# Mutating a nanobody against 3-hydroxylacyl-ACP dehydratase

Our target was 3-hydroxylacyl-ACP dehydratase from Gammaproteobacteria.

Target sequence: MERREFGRLIPHTGTMSLLDRVLAWDADGIRCSASSHRNPGHPLAEDGRLHAVCGVEYAAQAVALHAALAAPPDHAAEPVPGYLAGIRRLELMAMRLDDITEDLIVDARCQVADGGGLLYEFDLTAGSHRVLAGSLTILFPRG

Starting nanobody, numbered sequentially rather than by an antibody scheme: EVQLVESGGGLVQAGGSLRLSCVASGITISDNFMAWYRQPPGNERDWVATIFGGMTPDADSVKGRFTVSRDNAKNTLYLQMNSLEPEDTATYYCWDKFTNIWGQGTLVTVSS

Co-folded model of the target and the binder:
Amino acid sequence: MERREFGRLIPHTGTMSLLDRVLAWDADGIRCSASSHRNPGHPLAEDGRLHAVCGVEYAAQAVALHAALAAPPDHAAEPVPGYLAGIRRLELMAMRLDDITEDLIVDARCQVADGGGLLYEFDLTAGSHRVLAGSLTILFPRG
Amino acid sequence: EVQLVESGGGLVQAGGSLRLSCVASGITISDNFMAWYRQPPGNERDWVATIFGGMTPDADSVKGRFTVSRDNAKNTLYLQMNSLEPEDTATYYCWDKFTNIWGQGTLVTVSS
Repeated sequence: MERREFGRLIPHTGTMSLLDRVLAWDADGIRCSASSHRNPGHPLAEDGRLHAVCGVEYAAQAVALHAALAAPPDHAAEPVPGYLAGIRRLELMAMRLDDITEDLIVDARCQVADGGGLLYEFDLTAGSHRVLAGSLTILFPRG
Repeated sequence: EVQLVESGGGLVQAGGSLRLSCVASGITISDNFMAWYRQPPGNERDWVATIFGGMTPDADSVKGRFTVSRDNAKNTLYLQMNSLEPEDTATYYCWDKFTNIWGQGTLVTVSS
């Protein structure tokens, strides 16, 4: 699934649209690819460096996309952007993203969260190497 | 006015096959996010399968047995159901995400 299809489901546009493709998805999760980390004009870069923690934004976009794809029909008529409510257990296995030559692969798996939020566990990989891992909590406004 | 009309339901023996149709009017379905849902007697609607962006994810309960497809020339969504089981007995609905419109449903009864 290419950007032109999934772009209809998420609010990110222009250079802040970080994902290239949906490789797979189901009711519980999503796998995406990206190459934007090699873009010299990357909006999150500072002094030509893209810190590995910026990989959280890649994970957040994959999670938002999965939430839109998997949303039950009673939430479909008024898609409202989710809010990143928390990040937990963040592990960085790299220092920076801009020097990675492989495409980034984002895996996110939904878990049932207490209190009405969505909890996702995510992994960011490049080739055979882990880059970033952690958990995200997403809240959606009522309505 | 947007309408979705399902057809092709009926009574079938376990192990049998049916093909459901969902004819759309008032919209062009060729690039739409569309799905099949089913409602077993006395239960809530359950997701069956989706078609969007060249992908057709499906529920584990129907994996390998059901195939979603569409015919753009006929503006029609299909659900091919094979190896039917009594647990597949339900009213089947088509749904379009972007308009949030449902069809009226078509009943499938699978006898043992």

Every structure and outcome here came from computation, and none was measured.

## Round 1: F98→R

We began in the nanobody's CDR3 with F98→R, whose predicted effect on binding was strongly unfavorable. The phenylalanine had rested against the target's helical R8 and L9, and with arginine no reliable complex emerged. Plausibly, we had lost a hydrophobic contact and put two positive charges together. The starting design remained our baseline.

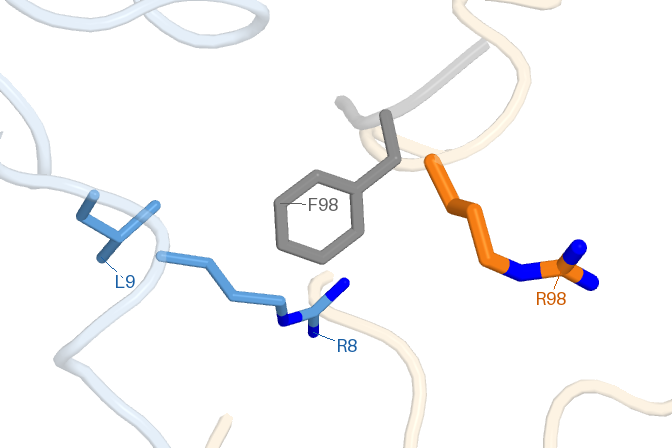
F98→R, with the old side chain gray, the new one orange, and target R8 and L9 blue. In every panel, a dashed line is a polar contact in that particular model; the discussion ignores those that don't recur across predictions.

## Round 2: W95→V and K97→M

Swapping in W95→V and K97→M left a far weaker predicted binder, with no dependable pose. The tryptophan had covered target P73 and A76, while the lysine had touched target L9 and hydrogen-bonded to the A68 backbone. Valine is much smaller and methionine cannot donate that bond, so either could have been responsible.

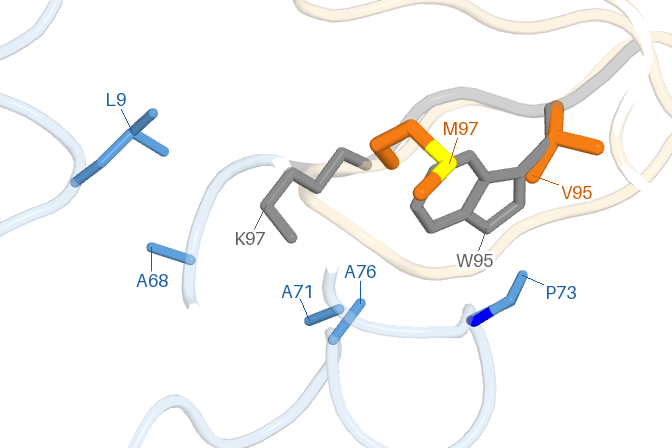
W95→V and K97→M, overlaid on the baseline pose near target L9, A68, P73 and A76.

## Round 3: F33→Y

With F33→Y in CDR1, the nanobody was expected to bind more strongly. Tyrosine kept the ring's contacts with target W25 and L69 and added a hydrogen bond to the L69 backbone. That extra bond probably explained the gain, and this became our baseline.

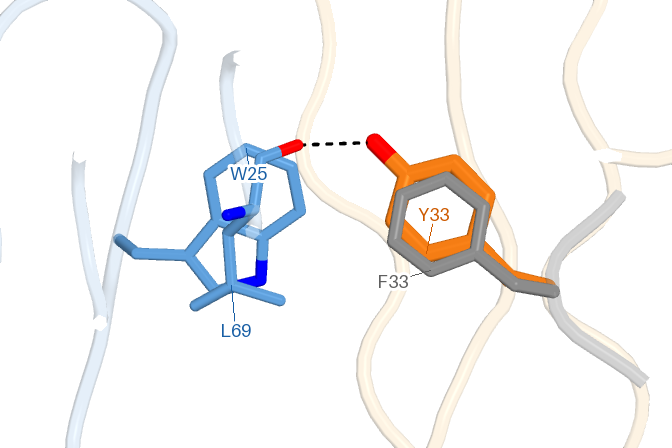
F33→Y beside target W25 and L69.

## Round 4: N32→G and P57→K

The computed effect of N32→G with P57→K was sharply unfavorable. N32 had only grazed target R8, whereas P57, in CDR2, had lain against target W25. The variant could not be placed reliably. Adding glycine and removing proline might both have loosened the backbone, but we could not separate them.

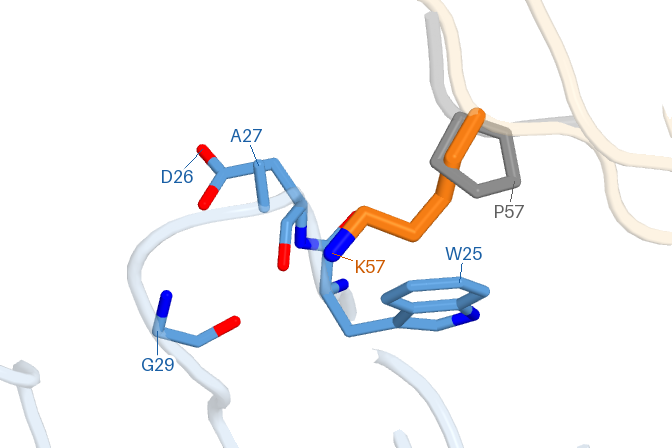
P57→K, overlaid on the baseline pose near target W25, D26 and A27.

## Round 5: T28→D and Y33→L

Introducing T28→D and Y33→L made for a weaker predicted binder. Position 28 had no lasting target contact either way. Leucine still touched target L69 but lost the backbone hydrogen bond and the packing on W25, making it the likelier cause. A new hydrogen bond from binder N32 to target R8 did not compensate.

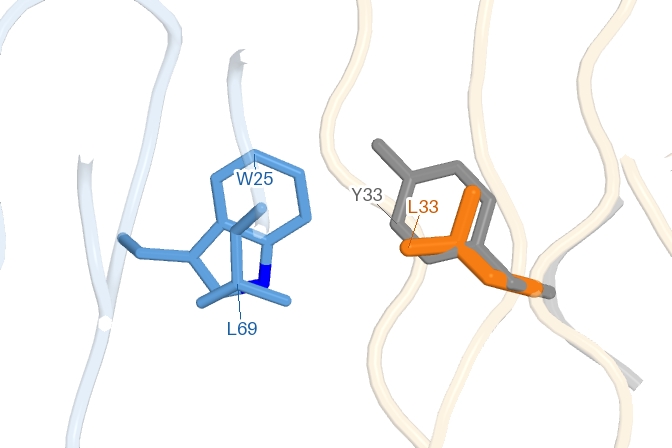
Y33→L beside target W25 and L69.

## Round 6: N32→E

Carrying N32→E, the nanobody was predicted to bind about as strongly as the baseline. A glancing contact with target R8 became a salt bridge. Why no gain? Perhaps the cost of pulling water off both charges offset their attraction. The baseline kept its asparagine.

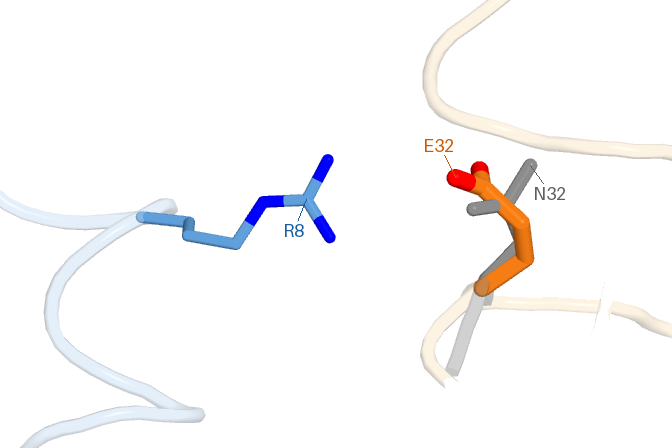
N32→E beside target R8.

## Round 7: M55→F

For M55→F in CDR2, the modelled effect on binding was very unfavorable. Methionine had fitted against target M1 and the strand residues V22 and A24. Phenylalanine gave no trustworthy pose, suggesting that a rigid ring was the wrong shape here, however hydrophobic.

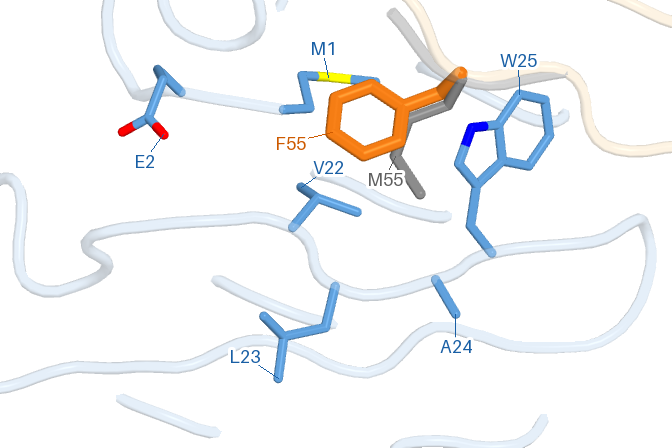
M55→F, overlaid on the baseline pose near target M1, V22 and A24.

## Round 8: N32→Y

Swapping in N32→Y was predicted to leave a much weaker binder, and its placement became uncertain. Asparagine's faint contact with target R8 hardly explained so large a drop. The bulky ring may have crowded the interface or reshaped CDR1.

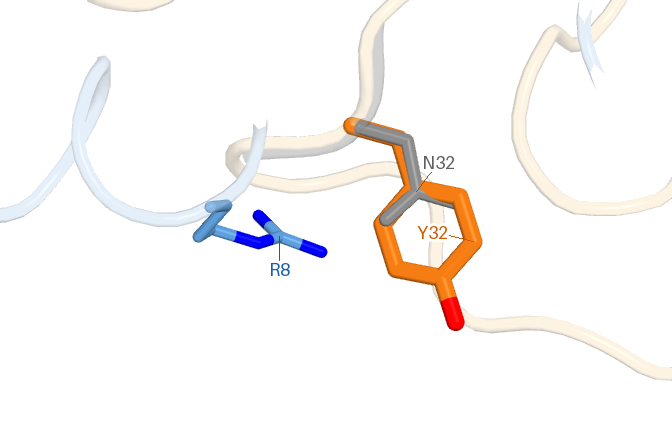
N32→Y, overlaid on the baseline pose near target R8.

## Round 9: Y33→L and N100→L

With Y33→L and N100→L, the nanobody was expected to bind far less strongly. Y33 had engaged target W25 and L69, while N100 had merely brushed target P73. No convincing complex formed. The earlier leucine variant at 33 had retained a pose, so the mutation at 100 may have added to the damage.

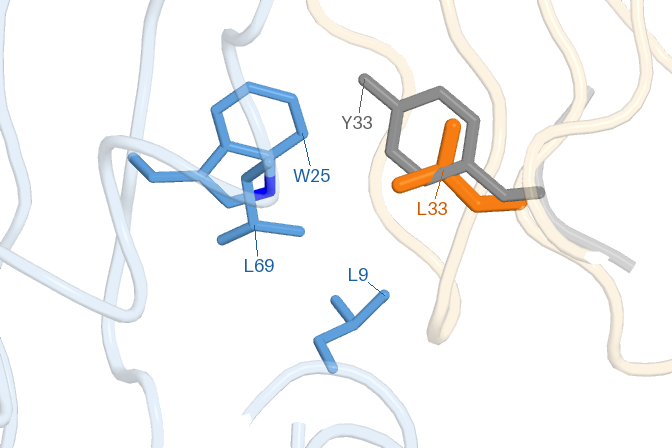
Y33→L among target L9, W25 and L69.

## Round 10: F98→L

The predicted effect of F98→L was heavily unfavorable. Phenylalanine's packing on target R8 and L9 gave way to an unsettled pose. Because leucine is also hydrophobic, this suggested that the ring's size or flat face mattered, and that charge alone might not have explained the arginine result.

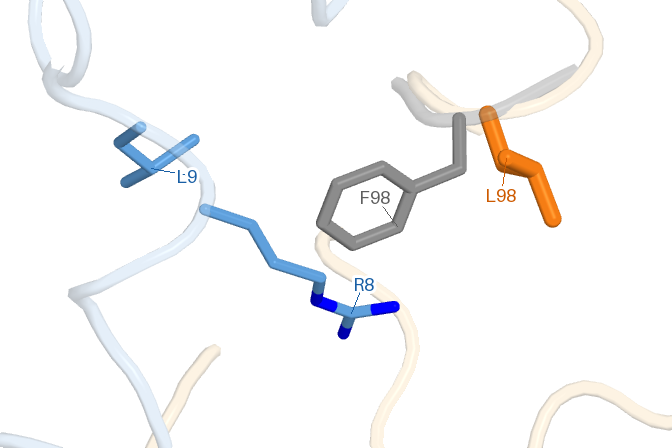
F98→L beside target R8 and L9.

## Round 11: P57→Q

Putting in P57→Q left a far weaker modelled binder, without a credible pose. This time the proline had changed alone. Its compact ring probably suited the face of target W25, or held CDR2 in shape, in a way that flexible, polar glutamine could not.

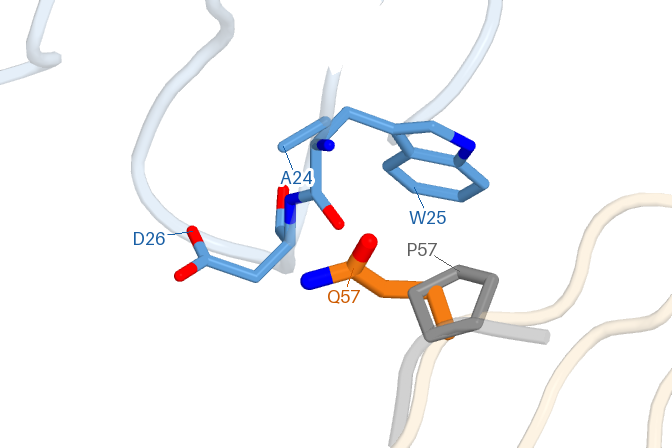
P57→Q, overlaid on the baseline pose near target A24, W25 and D26.

## Round 12: P57→Y and W95→L

Given P57→Y and W95→L, the nanobody was predicted to bind much less strongly. We had disturbed two contacts at once, proline on target W25 and tryptophan on target P73 and A76. No reliable structure resulted, and neither mutation could be singled out. Our baseline still carried only F33→Y.

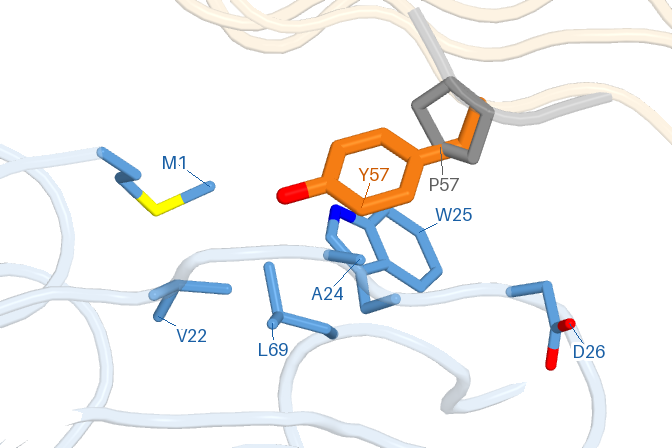
P57→Y, overlaid on the baseline pose near target A24, W25 and D26.

## Round 13: D31→S and M55→L

The computed effect of D31→S with M55→L was favorable. Leucine kept the contacts with target M1 and V22 and exchanged A24 for L23. Serine only skimmed target R8, where aspartate had made a backbone hydrogen bond, and binder W95 lost touch with target A76. A better fit along the strand was plausible, though neither mutation was tested alone. Both entered the baseline.

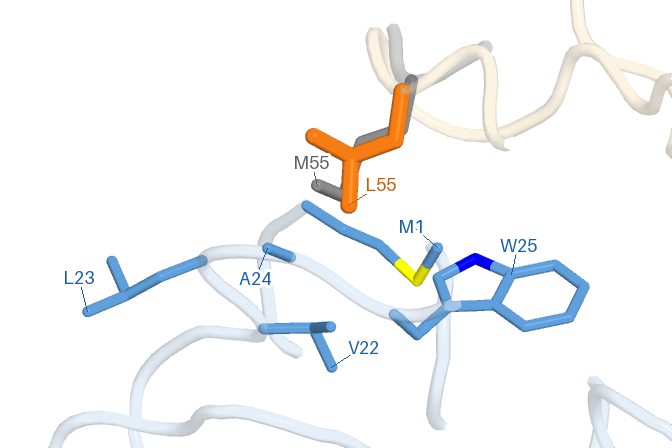
M55→L beside target M1, V22, L23 and A24.

## Round 14: N32→E and T99→N

Swapping in N32→E and T99→N gave a stronger predicted binder, and both were kept. Glutamate again turned a faint contact with target R8 into a salt bridge, while position 99 made no consistent contact before or after. Remember that N32→E alone had changed little. The gain might have involved an indirect effect of N99 or the newer baseline, but the contacts did not say.

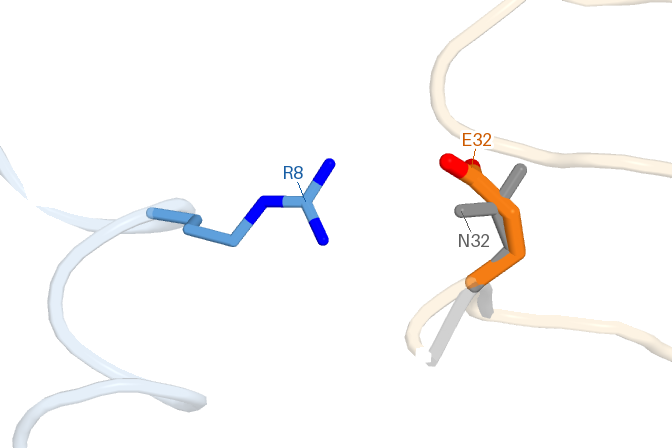
N32→E next to target R8.

## Round 15: F98→E and N100→Y

With F98→E and N100→Y, the nanobody was expected to bind far more weakly, and its pose was unresolved. Glutamate might have seemed a natural partner for target R8, but it removed the ring that had covered R8 and L9. Tyrosine at 100, replacing a light touch on target P73, could also have hurt.

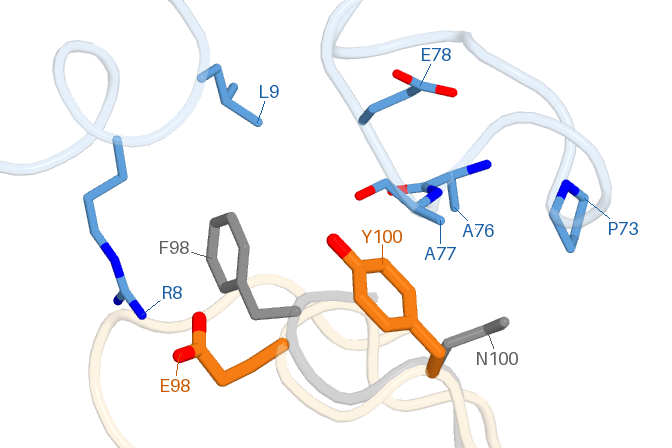
F98→E and N100→Y, overlaid on the baseline pose near target R8, L9 and P73.

## Round 16: T50→Y and K97→M

The modelled effect of T50→Y with K97→M was strongly unfavorable, with no dependable complex. T50, in CDR2, had sat against target W25, and K97 had hydrogen-bonded to the target's A68 backbone. Crowding by tyrosine, loss of that bond, or both could have explained it.

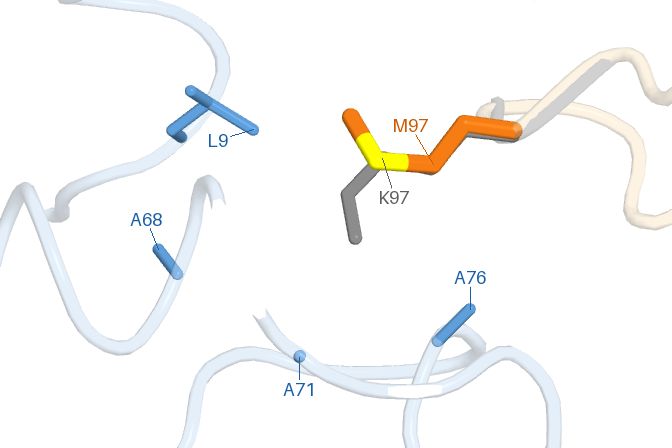
K97→M, overlaid on the baseline pose near target L9, A68 and A71.

## The design with D31→S, N32→E, F33→Y, M55→L and T99→N

The best design came from round 14. It was predicted to bind far better than the start, with a confidently modelled interface. In its final model, the backbone hydrogen bond from position 31 to target R8 and the contact of W95 with target A76 were both present again.

Final sequence: EVQLVESGGGLVQAGGSLRLSCVASGITISSEYMAWYRQPPGNERDWVATIFGGLTPDADSVKGRFTVSRDNAKNTLYLQMNSLEPEDTATYYCWDKFNNIWGQGTLVTVSS

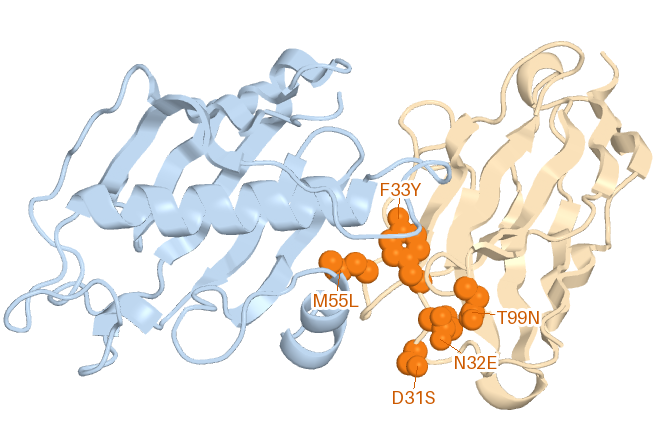
The whole final complex, with the target pale blue, the binder pale orange, and side chains differing from the start as orange spheres.

So what did this target want? The predictions favored aromatic rings at two binder positions: tyrosine at 33, which met target W25 and L69 and bonded to the backbone, and phenylalanine at 98, against target R8 and L9. They also favored proline at 57 on target W25, and leucine or methionine at 55 along the target's strand. Glutamate at 32 paired with target R8, but accompanied a gain only in combination.

The binder's T50, W95 and K97 seemed worth keeping as a small side chain, a broad ring and a hydrogen-bond donor, though each was mutated only in pairs. Its F52, against target M1, E5, L9 and L69, went untested, as did framework Y37 and W102 on target P73.

The predictions argued against bulky rings at 32 or 55, and against every replacement tried for P57 or F98, even one that stayed hydrophobic.